The starting design is an antibody Fv set against a loop-rich face of the E3 SUMO-protein ligase NSE2 from Ancylostomatidae.

Target: MAVVGVVRSHKDPLGGGLIKDPVKSKHCGHVYDRATLQQYISDNRARHNACYQCPYSLCPSKKNMDMKDMVDCPEFLLS

Starting Fv: VH: EVQLVESGGGLVKPGGSLKLSCTASGFIFSDFDMSWVRQTPEKRLEWVAFINSNGSYTYYPDTVKGRFTISRDNAENTLYLQMSSLKSEDTAIYYCARNEGPAIDYWGLGTTLTVSS VL: DIQMTQSPSSLSASLGGRVTITCKASQDIEKLLAWYQHKPGKGPRLLIHYASRLEPGIPSRFSGSGSGRDYSFSISNLEPEDVATYYCLQTRGLGSFGAGTKLELK

Structure prediction before any mutation:
């Protein structure tokens, strides 16, 4: 539970404002907006980029992002 | 409001050691990854240490790996940087920094380390 | 290890004018780039993240754009408060900063 007057940031790491539809990585536990994460993955695949890892700074996961590795995280919006 | 206040800078001889502290307020410290970033006399900015929110993972660039140790005390809302085997090229203003996703959204005012004989 | 080449290193412009600063990455950073303003005696201030997203409270006369390796940052309608040094930061992995651009008014 957030302390009154202090609220956790819900900023989308891939732009577009706040995270509206949170999904969580099974590998690193970071949270993303579903739509912008899907776009990030699609854009990288369309460009044939070899590397499109987690966009959070210094995330230890080195796997390319894949929607199959995400779980719904609606509780993120409640905090 | 978010505040980050660094302390512990000073003058140290080459080979010496110094520990920096950063006191955080205005946010839930344990929810955020934290970093140290330094500004050299040449005005270049270098990211020198990273620690995740619960302290289980740290990262350093090769230039300081093995000499610098980042740590945090979430109960005291404090970030630390232990520096040893200091070199003249470590002379810089050291900033406490809060990570927000891929970027740093708040910085302290900095504390100055001078390494000189 | 991603190198950022920022240019120009300094520039001077008139009040009310427009300036543009560029950063080029040594590899594709997929818009994971931020822009900072730094004034003496203060910590850097985040202006823009994800190449083009203005932070809350930042005036719309600041803008950013780019993709791949090539990124631009512009200030329109220059005001005296814009005198500062500006830095880009690539934010893939442990970030690296551009060398900075010192902005002065004529």
């Amino acid at each position: 539970m957030a302390v009154v007057g202090v609220v956790r940031s819900h900023k989308d790491p891939l732009g577009g404002g706040l995270i509206k539809d949170p999904v969580k990585s099974k590998h690193c536990g970071h949270v993303y907006d579903r739509a912008t994460l899907q776009q990030y993955i699609s854009d990288n695949r369309a460009r044939h980029n070899a590397c499109y890892q987690c966009p959070y700074s210094l995330c230890p996961s080195k796997k390319n992002m894949d929607m199959k590795d995400m779980v719904d995280c609606p509780e993120f919006l409640l905090s | 409001e978010v505040q980050l206040v660094e302390s512990g800078g000073g003058l140290v001889k080459p080979g010496g050691s110094l520990k920096l502290s950063c006191t955080a307020s205005g946010f839930i410290f344990s929810d955020f990854d934290m970093s140290w970033v330094r500004q050299t006399p040449e005005k270049r900015l270098e990211w020198v240490a990273f620690i995740n929110s619960n302290g289980s993972y740290t990262y350093y660039p090769d230039t300081v790996k093995g000499r610098f140790t980042i740590s945090r005390d979430n109960a005291e809302n404090t970030l630390y940087l232990q520096m040893s085997s200091l070199k003249s090229e470590d002379t810089a203003i050291y900033y406490c920094a809060r990570n927000e996703g891929p970027a740093i959204d708040y910085w302290g005012l900095g504390t100055t380390l001078t390494v000189s004989s | 290890d991603i190198q950022m080449t920022q240019s120009p290193s300094s520039l001077s412009a008139s009040l009310g004018g427009r300036v543009t600063i560029t950063c080029k990455a040594s590899q594709d950073i997929e818009k994971l780039l931020a822009w900072y303003q730094h004034k003496p005696g203060k910590g850097p201030r985040l202006l823009i993240h994800y190449a083009s997203r203005l932070e809350p409270g930042i005036p719309s006369r600041f803008s950013g754009s780019g993709s791949g390796r090539d990124y631009s940052f512009s200030i329109s309608n220059l005001e005296p408060e814009d005198v500062a040094t500006y830095y880009c930061l690539q934010t893939r992995g442990l970030g690296s900063f551009g060398a900075g651009t010192k902005l002065e008014l004529k």

All structures here are predicted, and the outcomes are computed from them rather than measured. Antibody residues carry H: or L: for the heavy or light chain, target residues have no prefix, and numbering is sequential along each chain.

CDR-H3 hydrogen-bonds to Ser57 through the backbone of H:Gly101 and H:Pro102, while H:Phe50, H:Tyr59 and L:Leu94 gather around Leu58. L:Tyr50 lies on Leu14 and Gly15. Salt bridges join H:Asp31 to Arg8, L:Glu55 to Lys11, and L:Glu30, which is also near Asp43, to Arg47.

The first mutant, L:Arg53→Thr in CDR-L2, is predicted to strengthen binding. Arginine only grazes Gly15 and Gly16, whereas threonine rests on Gly15, and L:Asp28 gains a hydrogen bond to Asn49. A short side chain probably fits this glycine loop more closely. The mutant becomes the running best.

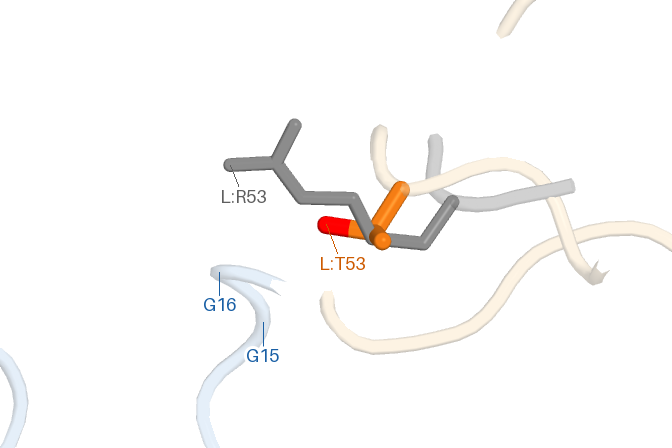
L:Arg53→Thr beside Gly15 and Gly16, with the old side chain gray, the new one orange and target residues blue. Dashes in these pictures mark polar contacts in a single prediction; the description keeps to bonds found in a majority of the models.

H:Pro102→Met in CDR-H3 underperforms in silico. Proline sits against Pro13 and makes a backbone hydrogen bond to Ser57. The mutant cannot be placed reliably, so its contacts offer no explanation.

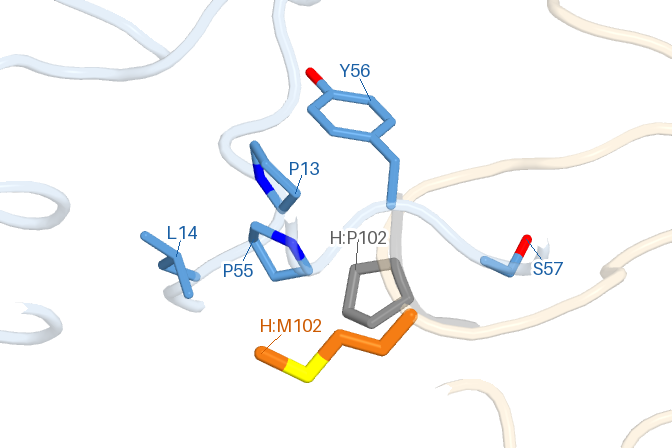
H:Pro102→Met near Pro13 and Ser57.

Pairing H:Gly101→Gln in CDR-H3 with L:Leu32→Ile in CDR-L1 brings a predicted loss. Glutamine reaches Tyr56 and bonds to the Ser57 backbone, but glycine's main-chain hydrogen bonds disappear. Isoleucine merely brushes Pro55, where leucine packs against both Pro55 and Tyr40. Either change could be responsible.

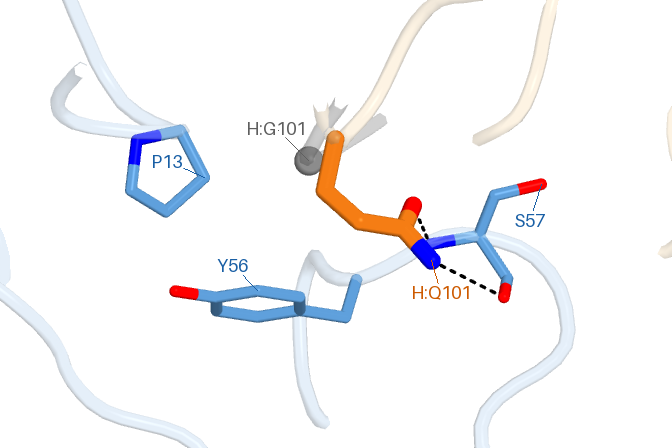
H:Gly101→Gln with Pro13, Tyr56 and Ser57.

L:Lys31→Gln in CDR-L1 is predicted to weaken binding sharply. Lysine has only marginal contact with Asp43, and the mutant has no dependable pose. The positive charge may help offset the closeness of Asp43 to L:Glu30.

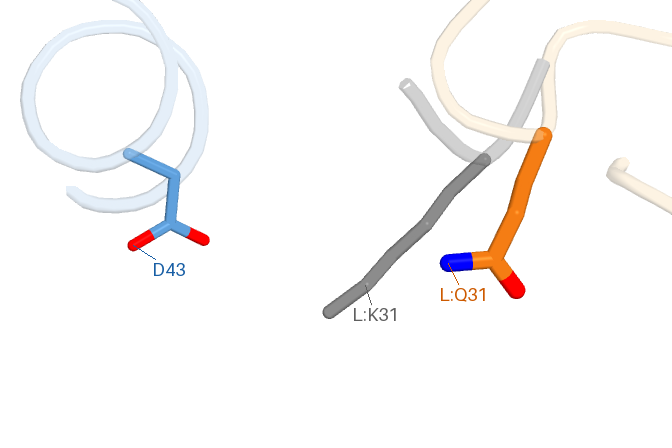
L:Lys31→Gln beside Asp43.

Together, H:Asp31→Met in CDR-H1 and H:Asp105→Gln in CDR-H3 give a large predicted loss. The aspartates lie just within reach of Arg8 and Lys11, respectively. The mutant's placement is uncertain, but removing both acids plausibly lessens attraction to this basic loop.

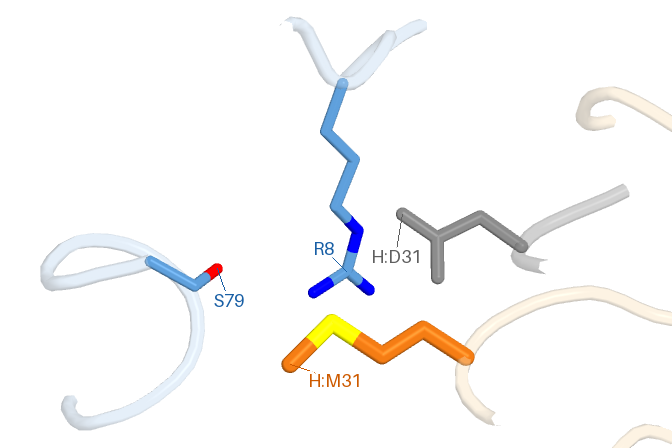
H:Asp31→Met with Arg8 and Ser79.

The mutant carrying H:Asp31→Arg, L:Asp28→Gly and L:Tyr50→Trp is predicted to bind worse. It puts a positive charge near Arg8, removes the CDR-L1 side chain that bonds to Arg47 and Asn49, and enlarges the CDR-L2 ring lying on Leu14, Gly15 and Tyr40. No clear pose emerges, and the effects cannot be separated.

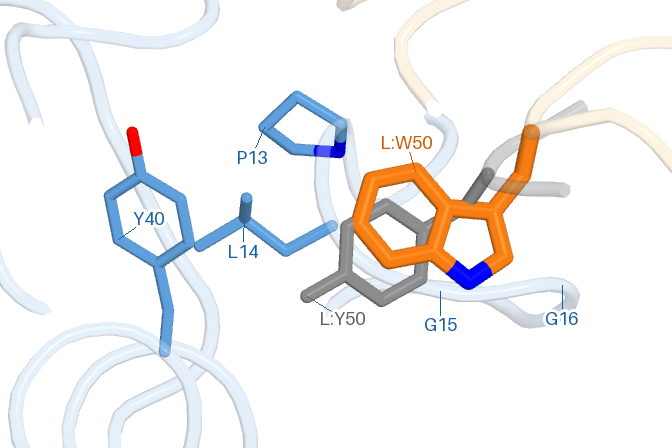
L:Tyr50→Trp near Leu14, Gly15 and Tyr40.

In the framework, L:His49→Glu is predicted to destabilize the complex. Histidine hydrogen-bonds to the backbone of Asp12. Glutamate, whose position is unresolved, might lose that bond and be repelled by the aspartate.

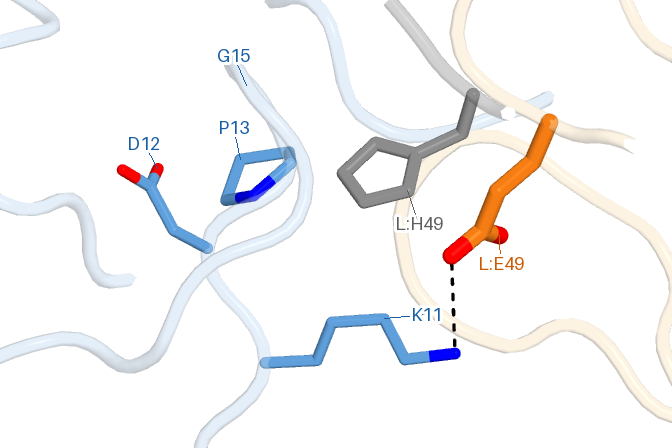
L:His49→Glu near Lys11, Asp12 and Pro13.

L:Asp28→Glu with L:Glu55→Gln underperforms in silico. The first lengthens the side chain that meets Arg47 and Asn49, and the second neutralizes the CDR-L2 partner of Lys11. Disturbed salt bridges are a likely cause, though no trustworthy pose confirms it.

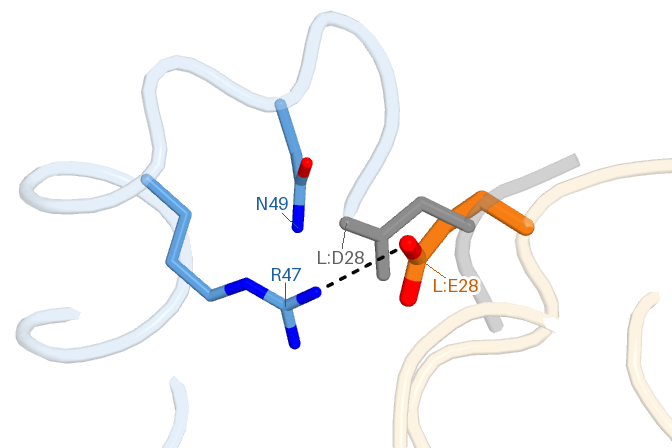
L:Asp28→Glu beside Arg47 and Asn49.

Combining L:Leu32→Arg with L:Gly93→Pro in CDR-L3 is predicted to weaken binding. Arginine only skims Tyr40 and Pro55, which leucine covers, and proline gives up glycine's faint contact with Leu58. The antibody shifts, gaining heavy-chain contacts with Arg8 and His30 but losing the L:Asp28 bonds and one from H:Gly101 to Ser57.

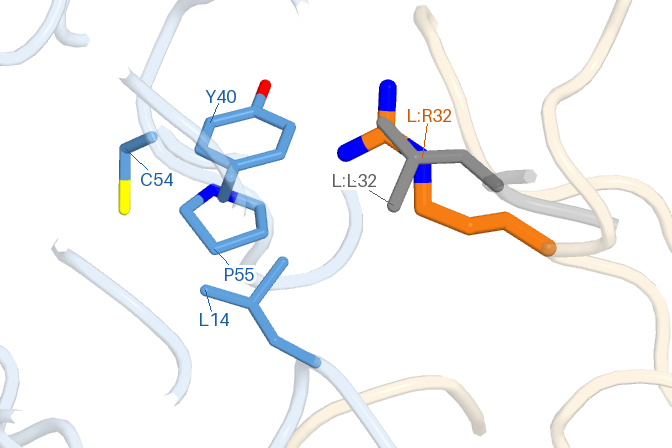
L:Leu32→Arg near Tyr40 and Pro55.

L:Leu94→Ser in CDR-L3 leaves predicted binding about the same. Both residues hardly reach Leu58, which suggests little depends on this side chain. A salt bridge appears between H:Asp31 and Arg8, but the mutation is not kept.

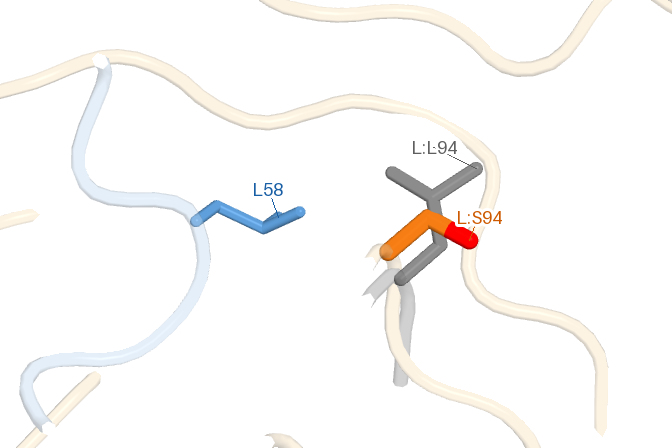
L:Leu94→Ser beside Leu58.

With H:Phe50→Leu, H:Gly101→Ser and L:Glu55→Lys, the Fv is predicted to bind far worse. Its pose is undetermined, but each mutation has a plausible cost: Leu58 loses an aromatic partner in CDR-H2, a side chain may crowd the backbone pairing at Ser57, and Lys11 faces a like charge.

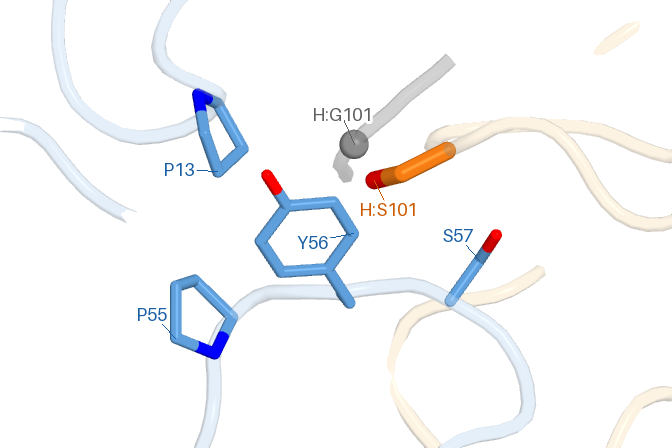
H:Gly101→Ser near Pro13, Tyr56 and Ser57.

H:Pro102→Leu, L:Glu30→Phe and the reversion L:Thr53→Arg are together predicted to destabilize the complex severely. They replace the proline on Pro13, put a nonpolar ring among Asp43, Asn44 and Arg47, and undo the earlier gain at Gly15. The new contacts cannot be read with confidence.

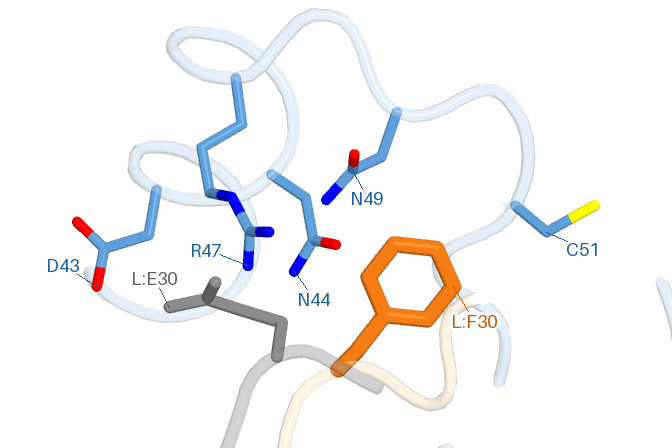
L:Glu30→Phe among Asp43, Asn44 and Arg47.

H:Asp105→Phe produces a predicted loss. The residue trades a glancing contact with Lys11 for one with Leu58, and H:Gly101 and H:Pro102 each lose a hydrogen bond to Ser57. The bulky ring seems to unseat CDR-H3, despite new packing of L:Thr91 on Ser57.

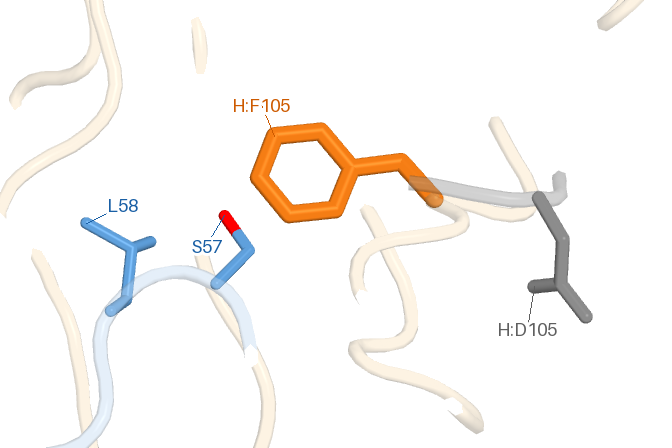
H:Asp105→Phe near Ser57 and Leu58, with the old binder laid onto the new pose.

L:Leu94→Met makes no appreciable difference in silico. Like leucine and serine, methionine stays at the fringe of Leu58, and the bridge from H:Asp31 to Arg8 appears again. The running best still carries only L:Arg53→Thr.

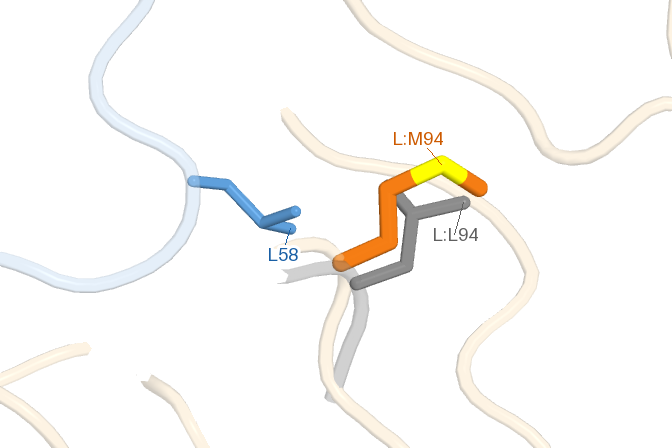
L:Leu94→Met beside Leu58.

The pair H:Glu100→Gln and L:Glu30→Gln outperforms the running best in silico. In CDR-H3, either residue lies against Lys11. In CDR-L1, glutamine gives up the Arg47 salt bridge but ends the like-charge encounter with Asp43, stays on Asn44 and bonds to the Cys51 backbone in place of L:Arg92. H:Asp31 and H:Asp105 gain salt bridges to Arg8 and Lys11. Relief of repulsion may contribute, although neither mutation is tested alone. Both are carried forward.

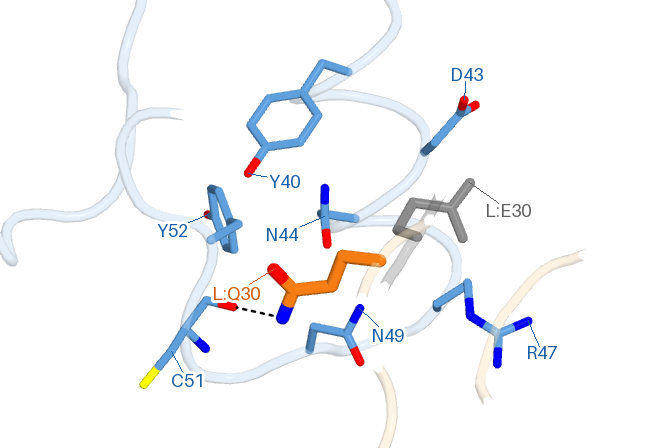
L:Glu30→Gln with Asp43, Asn44, Arg47 and Cys51.

Introducing H:Tyr57→Trp, L:Asp28→Tyr and L:Tyr50→Ala causes a steep predicted loss. The CDR-H2 ring on Pro60 grows, the acid serving Arg47 and Asn49 goes, and the ring on Leu14 and Tyr40 is cut away. Without a credible pose, the separate costs remain unknown.

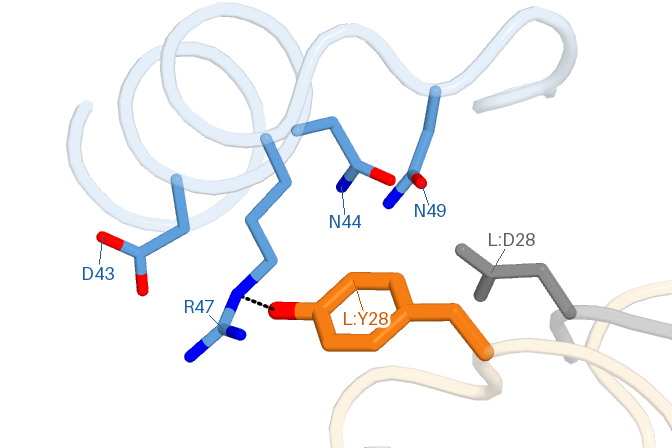
L:Asp28→Tyr near Arg47 and Asn49.

The reversion H:Gln100→Glu, joined by H:Pro102→Met and L:Leu94→Thr, is predicted to stabilize the complex. Glutamate now hydrogen-bonds to Ser9 and forms a salt bridge with Lys11. Methionine keeps the Pro13 contact without proline's bond to Ser57, threonine eases away from Leu58, and L:Gln30 gains hydrogen bonds to Tyr40 and Asn44. Since H:Pro102→Met alone is a predicted loss, its effect may depend on context or be outweighed here. This mutant becomes the running best.

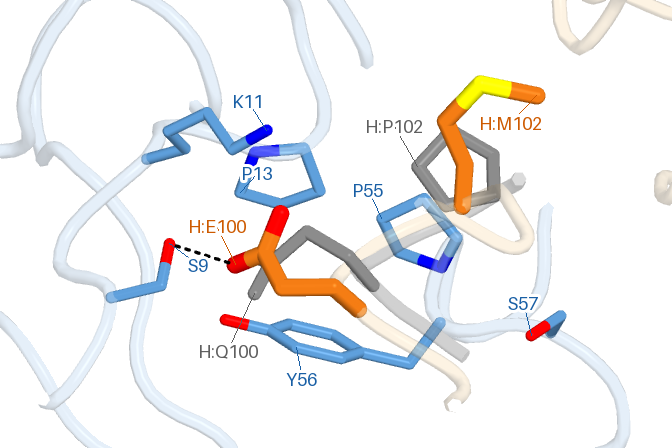
H:Pro102→Met and H:Gln100→Glu with Ser9, Lys11, Pro13 and Ser57.

That design is the best overall, differing from the start by H:Pro102→Met, L:Glu30→Gln, L:Arg53→Thr and L:Leu94→Thr. It is predicted to bind far better than the starting Fv, with moderate confidence in the modelled interface.

Final Fv: VH: EVQLVESGGGLVKPGGSLKLSCTASGFIFSDFDMSWVRQTPEKRLEWVAFINSNGSYTYYPDTVKGRFTISRDNAENTLYLQMSSLKSEDTAIYYCARNEGMAIDYWGLGTTLTVSS VL: DIQMTQSPSSLSASLGGRVTITCKASQDIQKLLAWYQHKPGKGPRLLIHYASTLEPGIPSRFSGSGSGRDYSFSISNLEPEDVATYYCLQTRGTGSFGAGTKLELK

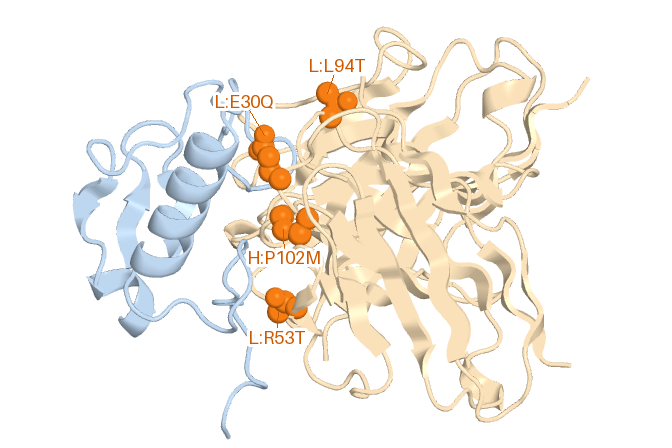
The final complex, with the target pale blue, the binder pale orange and side chains that differ from the start as orange spheres.

Against this target, the predictions favor a CDR-H3 whose backbone pairs with Ser57 through H:Gly101, with a nonpolar neighbor on Pro13. Aromatic side chains cover the surrounding nonpolar spots: H:Phe50 and H:Tyr59 on Leu58, H:Tyr57 on Pro60, and L:Tyr50 on Leu14 and Gly15. Leucine is retained at L:32 against Pro55, and compact threonine is preferred to arginine at L:53, while L:94 tolerates varied side chains.

They also favor acids facing the target's bases, with H:Glu100, H:Asp105 and L:Glu55 around Lys11 and L:Asp28 at Arg47. Near Asp43, a neutral amide at L:30 and lysine at L:31 appear to suit, as does histidine at L:49 beside Asp12. The changes to avoid, several of them seen only in combination, are adding acid or removing positive charge near those two aspartates, stripping the acids that face Arg8, Lys11 and Arg47, trimming the aromatic contacts, and crowding the backbone pairing at Ser57.